# Tuning a Minibinder Against a DUF2325 Domain

The target was a DUF2325 domain-containing protein from Eubacteriales.

Target: MKKAIAAKRITIVGGNENWVKKLRQEFPNWKFVSASVSSTVDNMSILKAERVILFTDTLGHSNYYKFMQTIQSHHIPFSFLHGVNIERNIIQIYDDIFEKR

Starting minibinder: PPRRPGETEEEHRRREEEEARREFAEQARRRMARNAREIARLLRRRAAAGGELSEEDEEDLAGAIRIYLLNLFLLLQLQ

Every structure and binding effect here is a computed estimate, not a measurement.

## 1. E26R

The E26R swap raised predicted affinity and became the baseline. The starting design had no reliable placement on the target, and the binder's new Arg26, in helix 1, found no consistent partner, so contacts did not explain the gain.

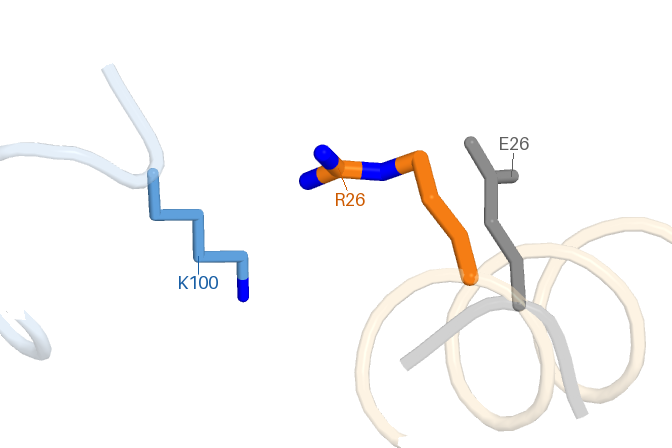
E26R near target Lys100, with the old side chain gray, the new one orange and target residues blue. Each close-up shows one of several predicted models, with close polar atoms joined by dashes; the text follows the consensus of the predictions, so the two can differ.

## 2. F73D

The F73D form was predicted to grip more tightly and was kept. In binder helix 2, Phe73 had made no lasting contact, while Asp73 grazed target Tyr65. Shedding an unused hydrophobic ring may have helped.

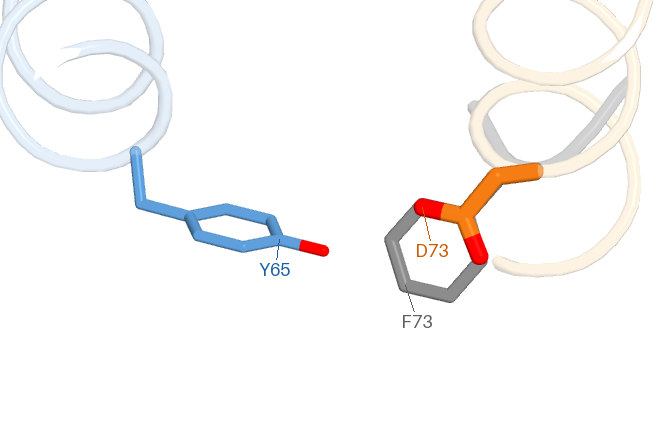
F73D beside target Tyr65.

## 3. E16V and E17D

With E16V and E17D, the binder appeared to bind more tightly in the model, and both were carried forward. Neither helix 1 glutamate had engaged the target steadily. Now Val16 brushed target His75 and Asp17 hydrogen-bonded to it. Binder Phe24 also settled against target Ile71, His75 and Ile76, while binder Leu74 left Met68 and Phe80. Neither swap could take sole credit.

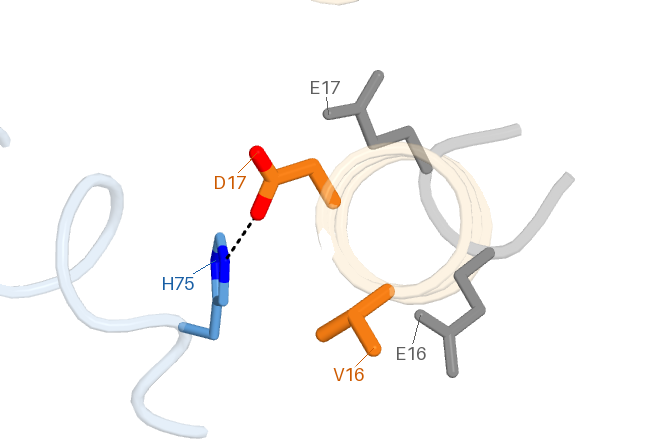
E16V and E17D beside target His75.

## 4. I67M

As a result of I67M, computed affinity fell sharply, and the baseline stayed. In binder helix 2, Ile67 had packed against target Thr56, Phe80, Leu81 and His82. Methionine lost Thr56, and despite some new contacts elsewhere, binder Glu38 and Asp60 let go of His82. Isoleucine's stiffer, branched shape probably suited this patch better.

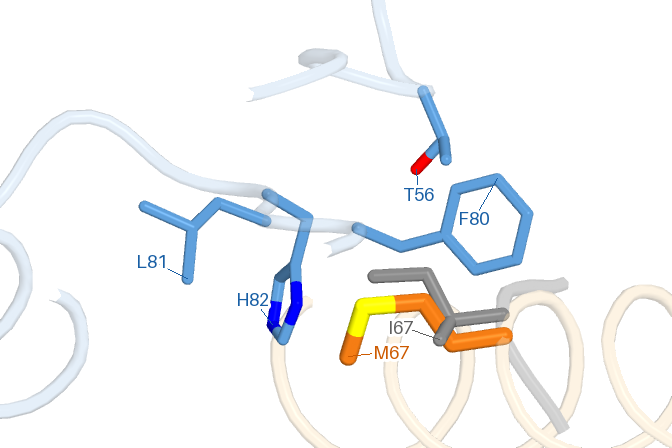
I67M among target Thr56, Phe80, Leu81 and His82.

## 5. Q27L

The Q27L variant was expected to bind far more weakly than the baseline and was dropped. Neither side chain at this helix 1 position touched the target consistently, leaving the loss unexplained.

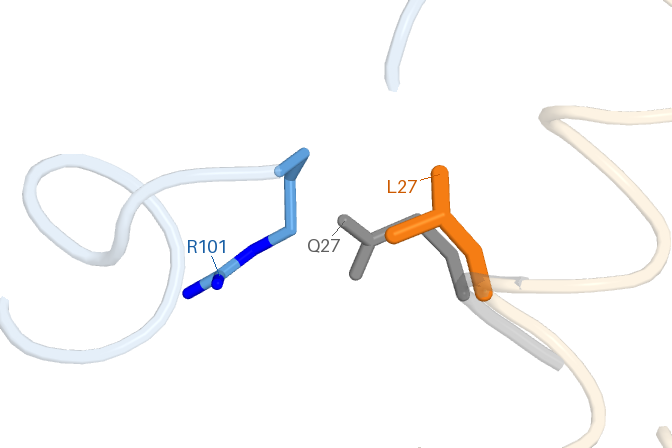
Q27L near target Arg101.

## 6. L70Q

The L70Q swap greatly lowered predicted affinity and was discarded. Binder Leu70, in helix 2, had rested on target Thr56, Tyr64 and Phe80. With glutamine, the binder could not be placed reliably, perhaps because a polar amide was a poor match for this largely aromatic surface.

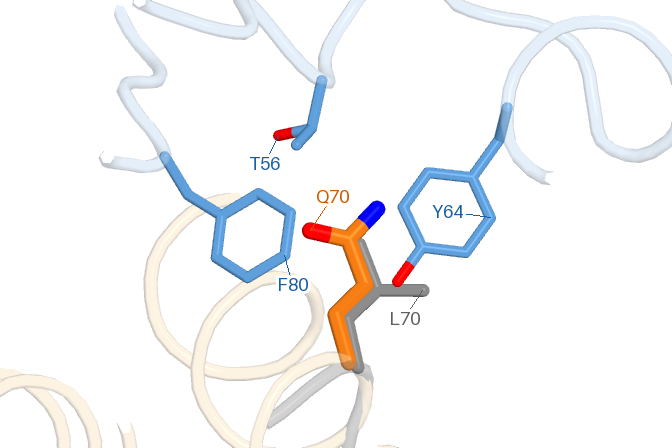
L70Q overlaid on the earlier pose, with target Thr56, Tyr64 and Phe80.

## 7. G63S

The G63S form had a much looser predicted grip and was set aside. Binder Gly63, in helix 2, had just touched target His82, and with serine the docking became uncertain. There may have been no room for even a small side chain.

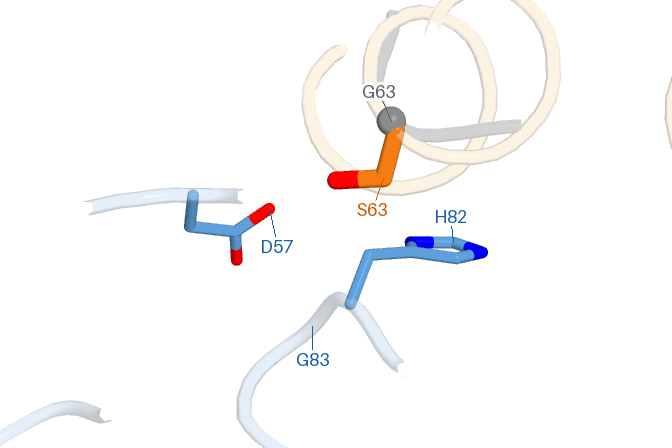
G63S overlaid on the earlier pose, with target Asp57, His82 and Gly83.

## 8. Q27L and L70Y

With Q27L and L70Y, modelled binding was far weaker, and neither was kept. Binder Leu70 had packed on target Thr56, Tyr64 and Phe80, but this variant had no dependable binding mode. Since Q27L alone had been very costly, tyrosine could not be blamed on this evidence.

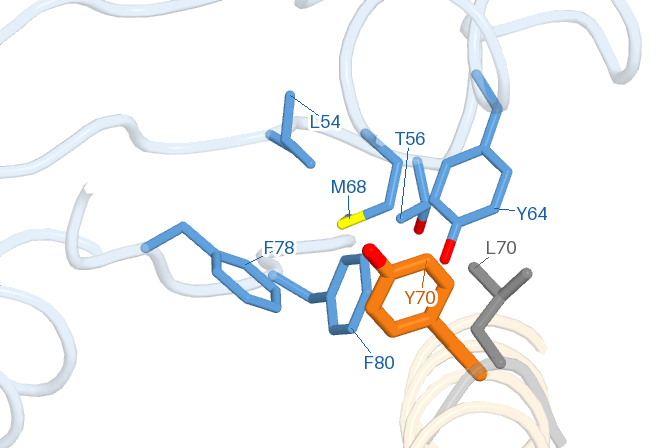
L70Y overlaid on the earlier pose, with target Thr56, Tyr64, Phe80 and their neighbors.

## 9. F24Y

As a result of F24Y, predicted affinity increased, giving a new baseline. Binder Phe24 had lain against target Ile71, Gln72, His75, Ile76 and Phe78. Tyrosine preserved most of that packing and added hydrogen bonds to the backbone of Ile71 and Ile76. Its hydroxyl likely anchored a ring that already fitted.

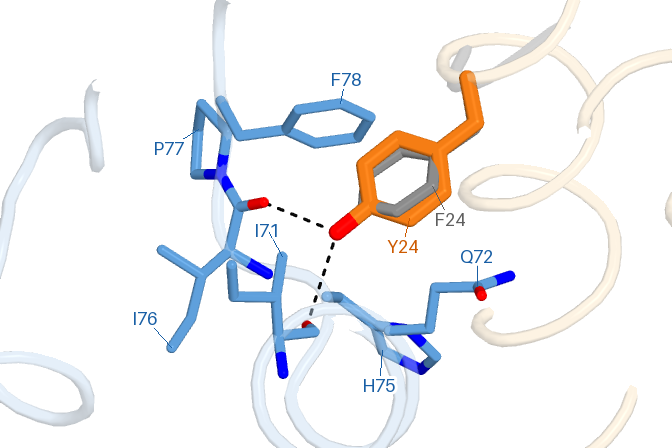
F24Y with target Ile71, Gln72, His75, Ile76, Pro77 and Phe78.

## 10. Y24F and E38R

The variant with Y24F and E38R was expected to bind much more weakly and was rejected. Binder Phe24 lacked the backbone hydrogen bonds and packed only on target Gln72 and Phe78. Farther along helix 1, Arg38 bonded to target Gln92, whereas Glu38 had held His82. Binder Asp17 also lost target His75, and Ile67 lost Thr56. Undoing F24Y presumably cost something, but E38R's share was unclear.

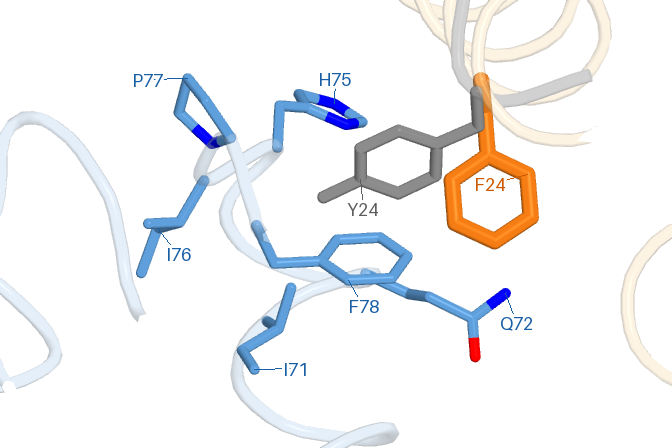
Y24F with target Ile71, Gln72, His75, Ile76, Pro77 and Phe78.

## 11. L70Y

The L70Y swap left predicted affinity about level, so the baseline kept leucine. Binder Tyr70 retained the packing on target Thr56, Tyr64 and Phe80 and reached His61 with a hydrogen bond, for no net benefit. Unlike glutamine, its ring could apparently supply the nonpolar surface needed here.

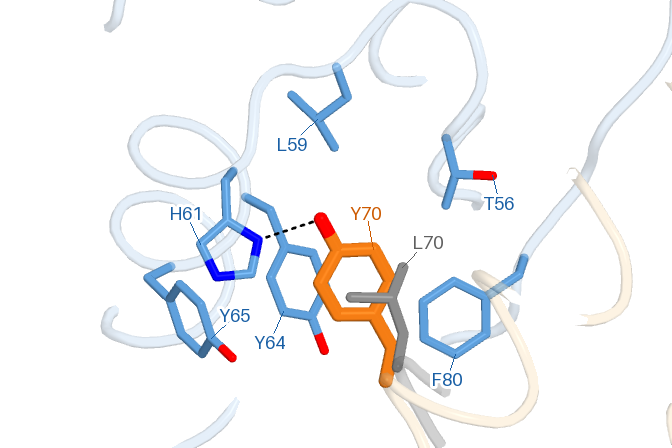
L70Y with target Thr56, His61, Tyr64 and Phe80.

## 12. D17E

The D17E form was predicted to grip about as tightly and was not adopted. Binder Asp17 had hydrogen-bonded to target His75, which the longer glutamate only skimmed. That bond therefore seemed to contribute little by itself.

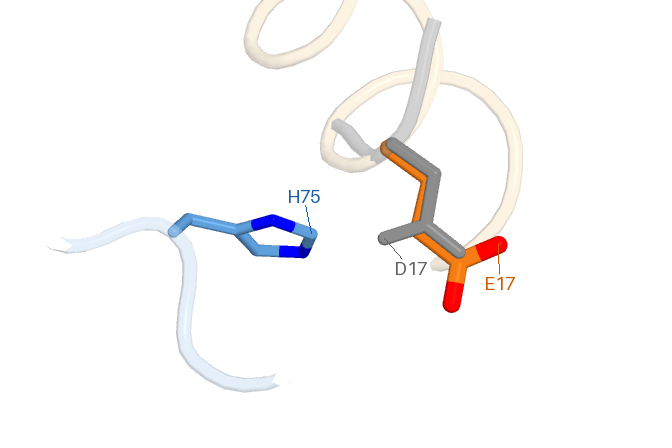
D17E beside target His75.

## 13. R26L

With R26L, modelled binding was essentially unchanged, and arginine stayed. Neither residue held the target steadily, though binder Arg30 shifted from target Glu99 toward the like-charged Arg101. Since leucine served equally well, the E26R gain may have come from removing glutamate more than from adding arginine.

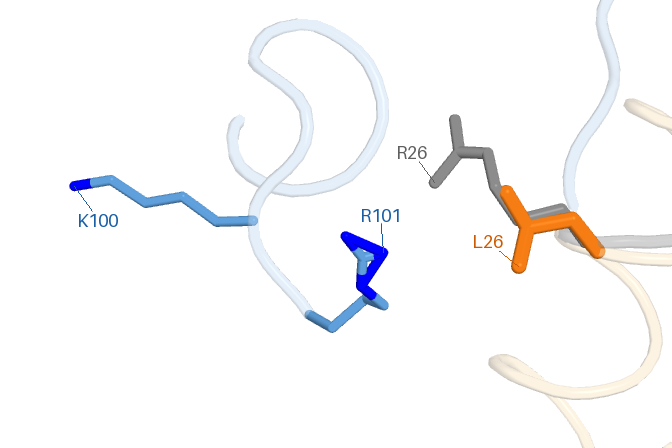
R26L near target Lys100 and Arg101.

## 14. E38D and N71V

As a result of E38D and N71V, computed affinity dropped steeply, and the baseline stood. Binder Glu38 had hydrogen-bonded to target His82, and Asn71, in helix 2, had packed on Phe80. The variant lacked a trustworthy pose. Aspartate may have been too short, or branched valine awkward in the helix, but the effects could not be separated.

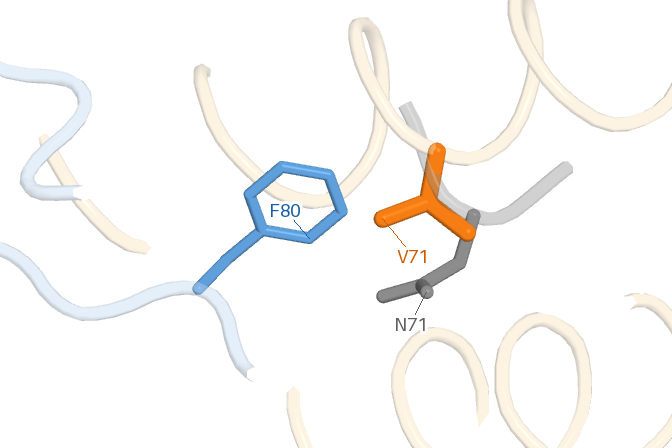
N71V beside target Phe80.

## 15. A64G and N71S

The variant with A64G and N71S was expected to bind more strongly and became the baseline. Both swaps shrank binder helix 2 side chains. Gly64 grazed target His82 as alanine had, while Ser71 touched Phe80 more lightly than asparagine. Binder Gln77 gained a hydrogen bond to target Gln72, and Arg31 lost one to the Phe78 backbone. Together, the smaller residues may have let the helix seat better.

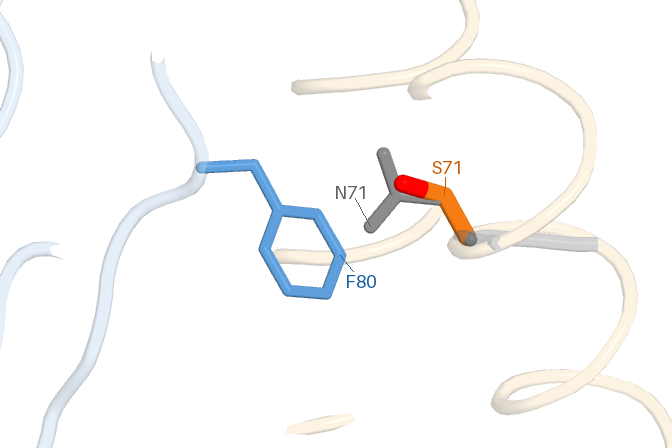
N71S beside target Phe80.

## 16. Q27L

The Q27L swap lowered predicted affinity on this baseline too, and was not kept. Binder Gln27 now hydrogen-bonded to target Glu99, which leucine could not do; it merely brushed Glu99 and Phe78. Binder Arg30 lost its salt bridge to target Asp96, and Arg31 took one up while leaving Phe78 and Phe80. Glutamine may have helped organize this region, although the bond could not explain variant 5, whose baseline lacked it.

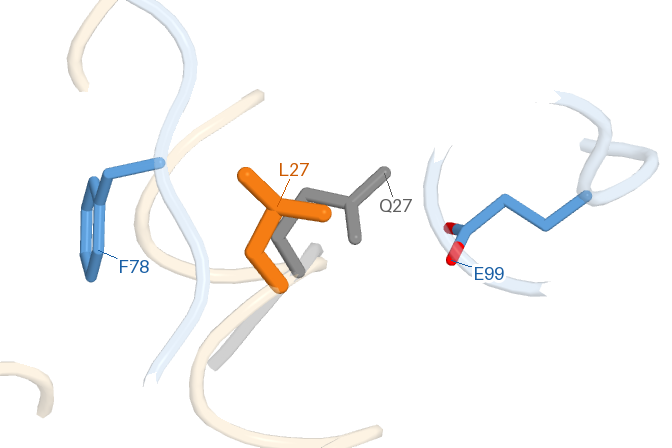
Q27L with target Phe78 and Glu99.

## What the target wants

The best design was variant 15, carrying E16V, E17D, F24Y, E26R, A64G, N71S and F73D. It had a confidently modelled interface and was predicted to bind far better than the start.

Final minibinder: PPRRPGETEEEHRRRVDEEARREYARQARRRMARNAREIARLLRRRAAAGGELSEEDEEDLAGGIRIYLLSLDLLLQLQ

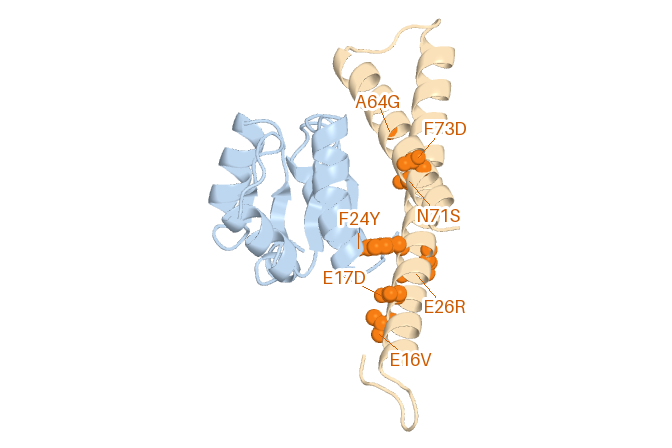
The final complex, with the target pale blue, the binder pale orange and changed side chains as orange spheres.

The predictions favored a hydrophobic center on binder helix 2: branched Ile67 against target Thr56 and Phe80 through His82, and leucine or tyrosine at 70 against Thr56, Tyr64 and Phe80. Nearby, they favored glycine at 63, the small Gly64 and Ser71 as a pair, and aspartate over phenylalanine at 73. On helix 1, they favored Tyr24, whose ring packed while its hydroxyl reached the target backbone, and polar Gln27 facing Glu99.

Polar contacts surrounded this center, though most were not tested singly. Binder Arg26, Arg30 and Arg34 met the target's acidic Glu99 and Asp96, Glu38 held His82, and Asp60 and Arg66 paired with Arg88 and Asp57. Binder positions 17 and 26 tolerated some change.

The predictions argued against methionine at 67, glutamine at 70, serine at 63, leucine at 27 and glutamate at 26. Replacing Glu38 also looked risky, although it was only ever changed alongside another swap.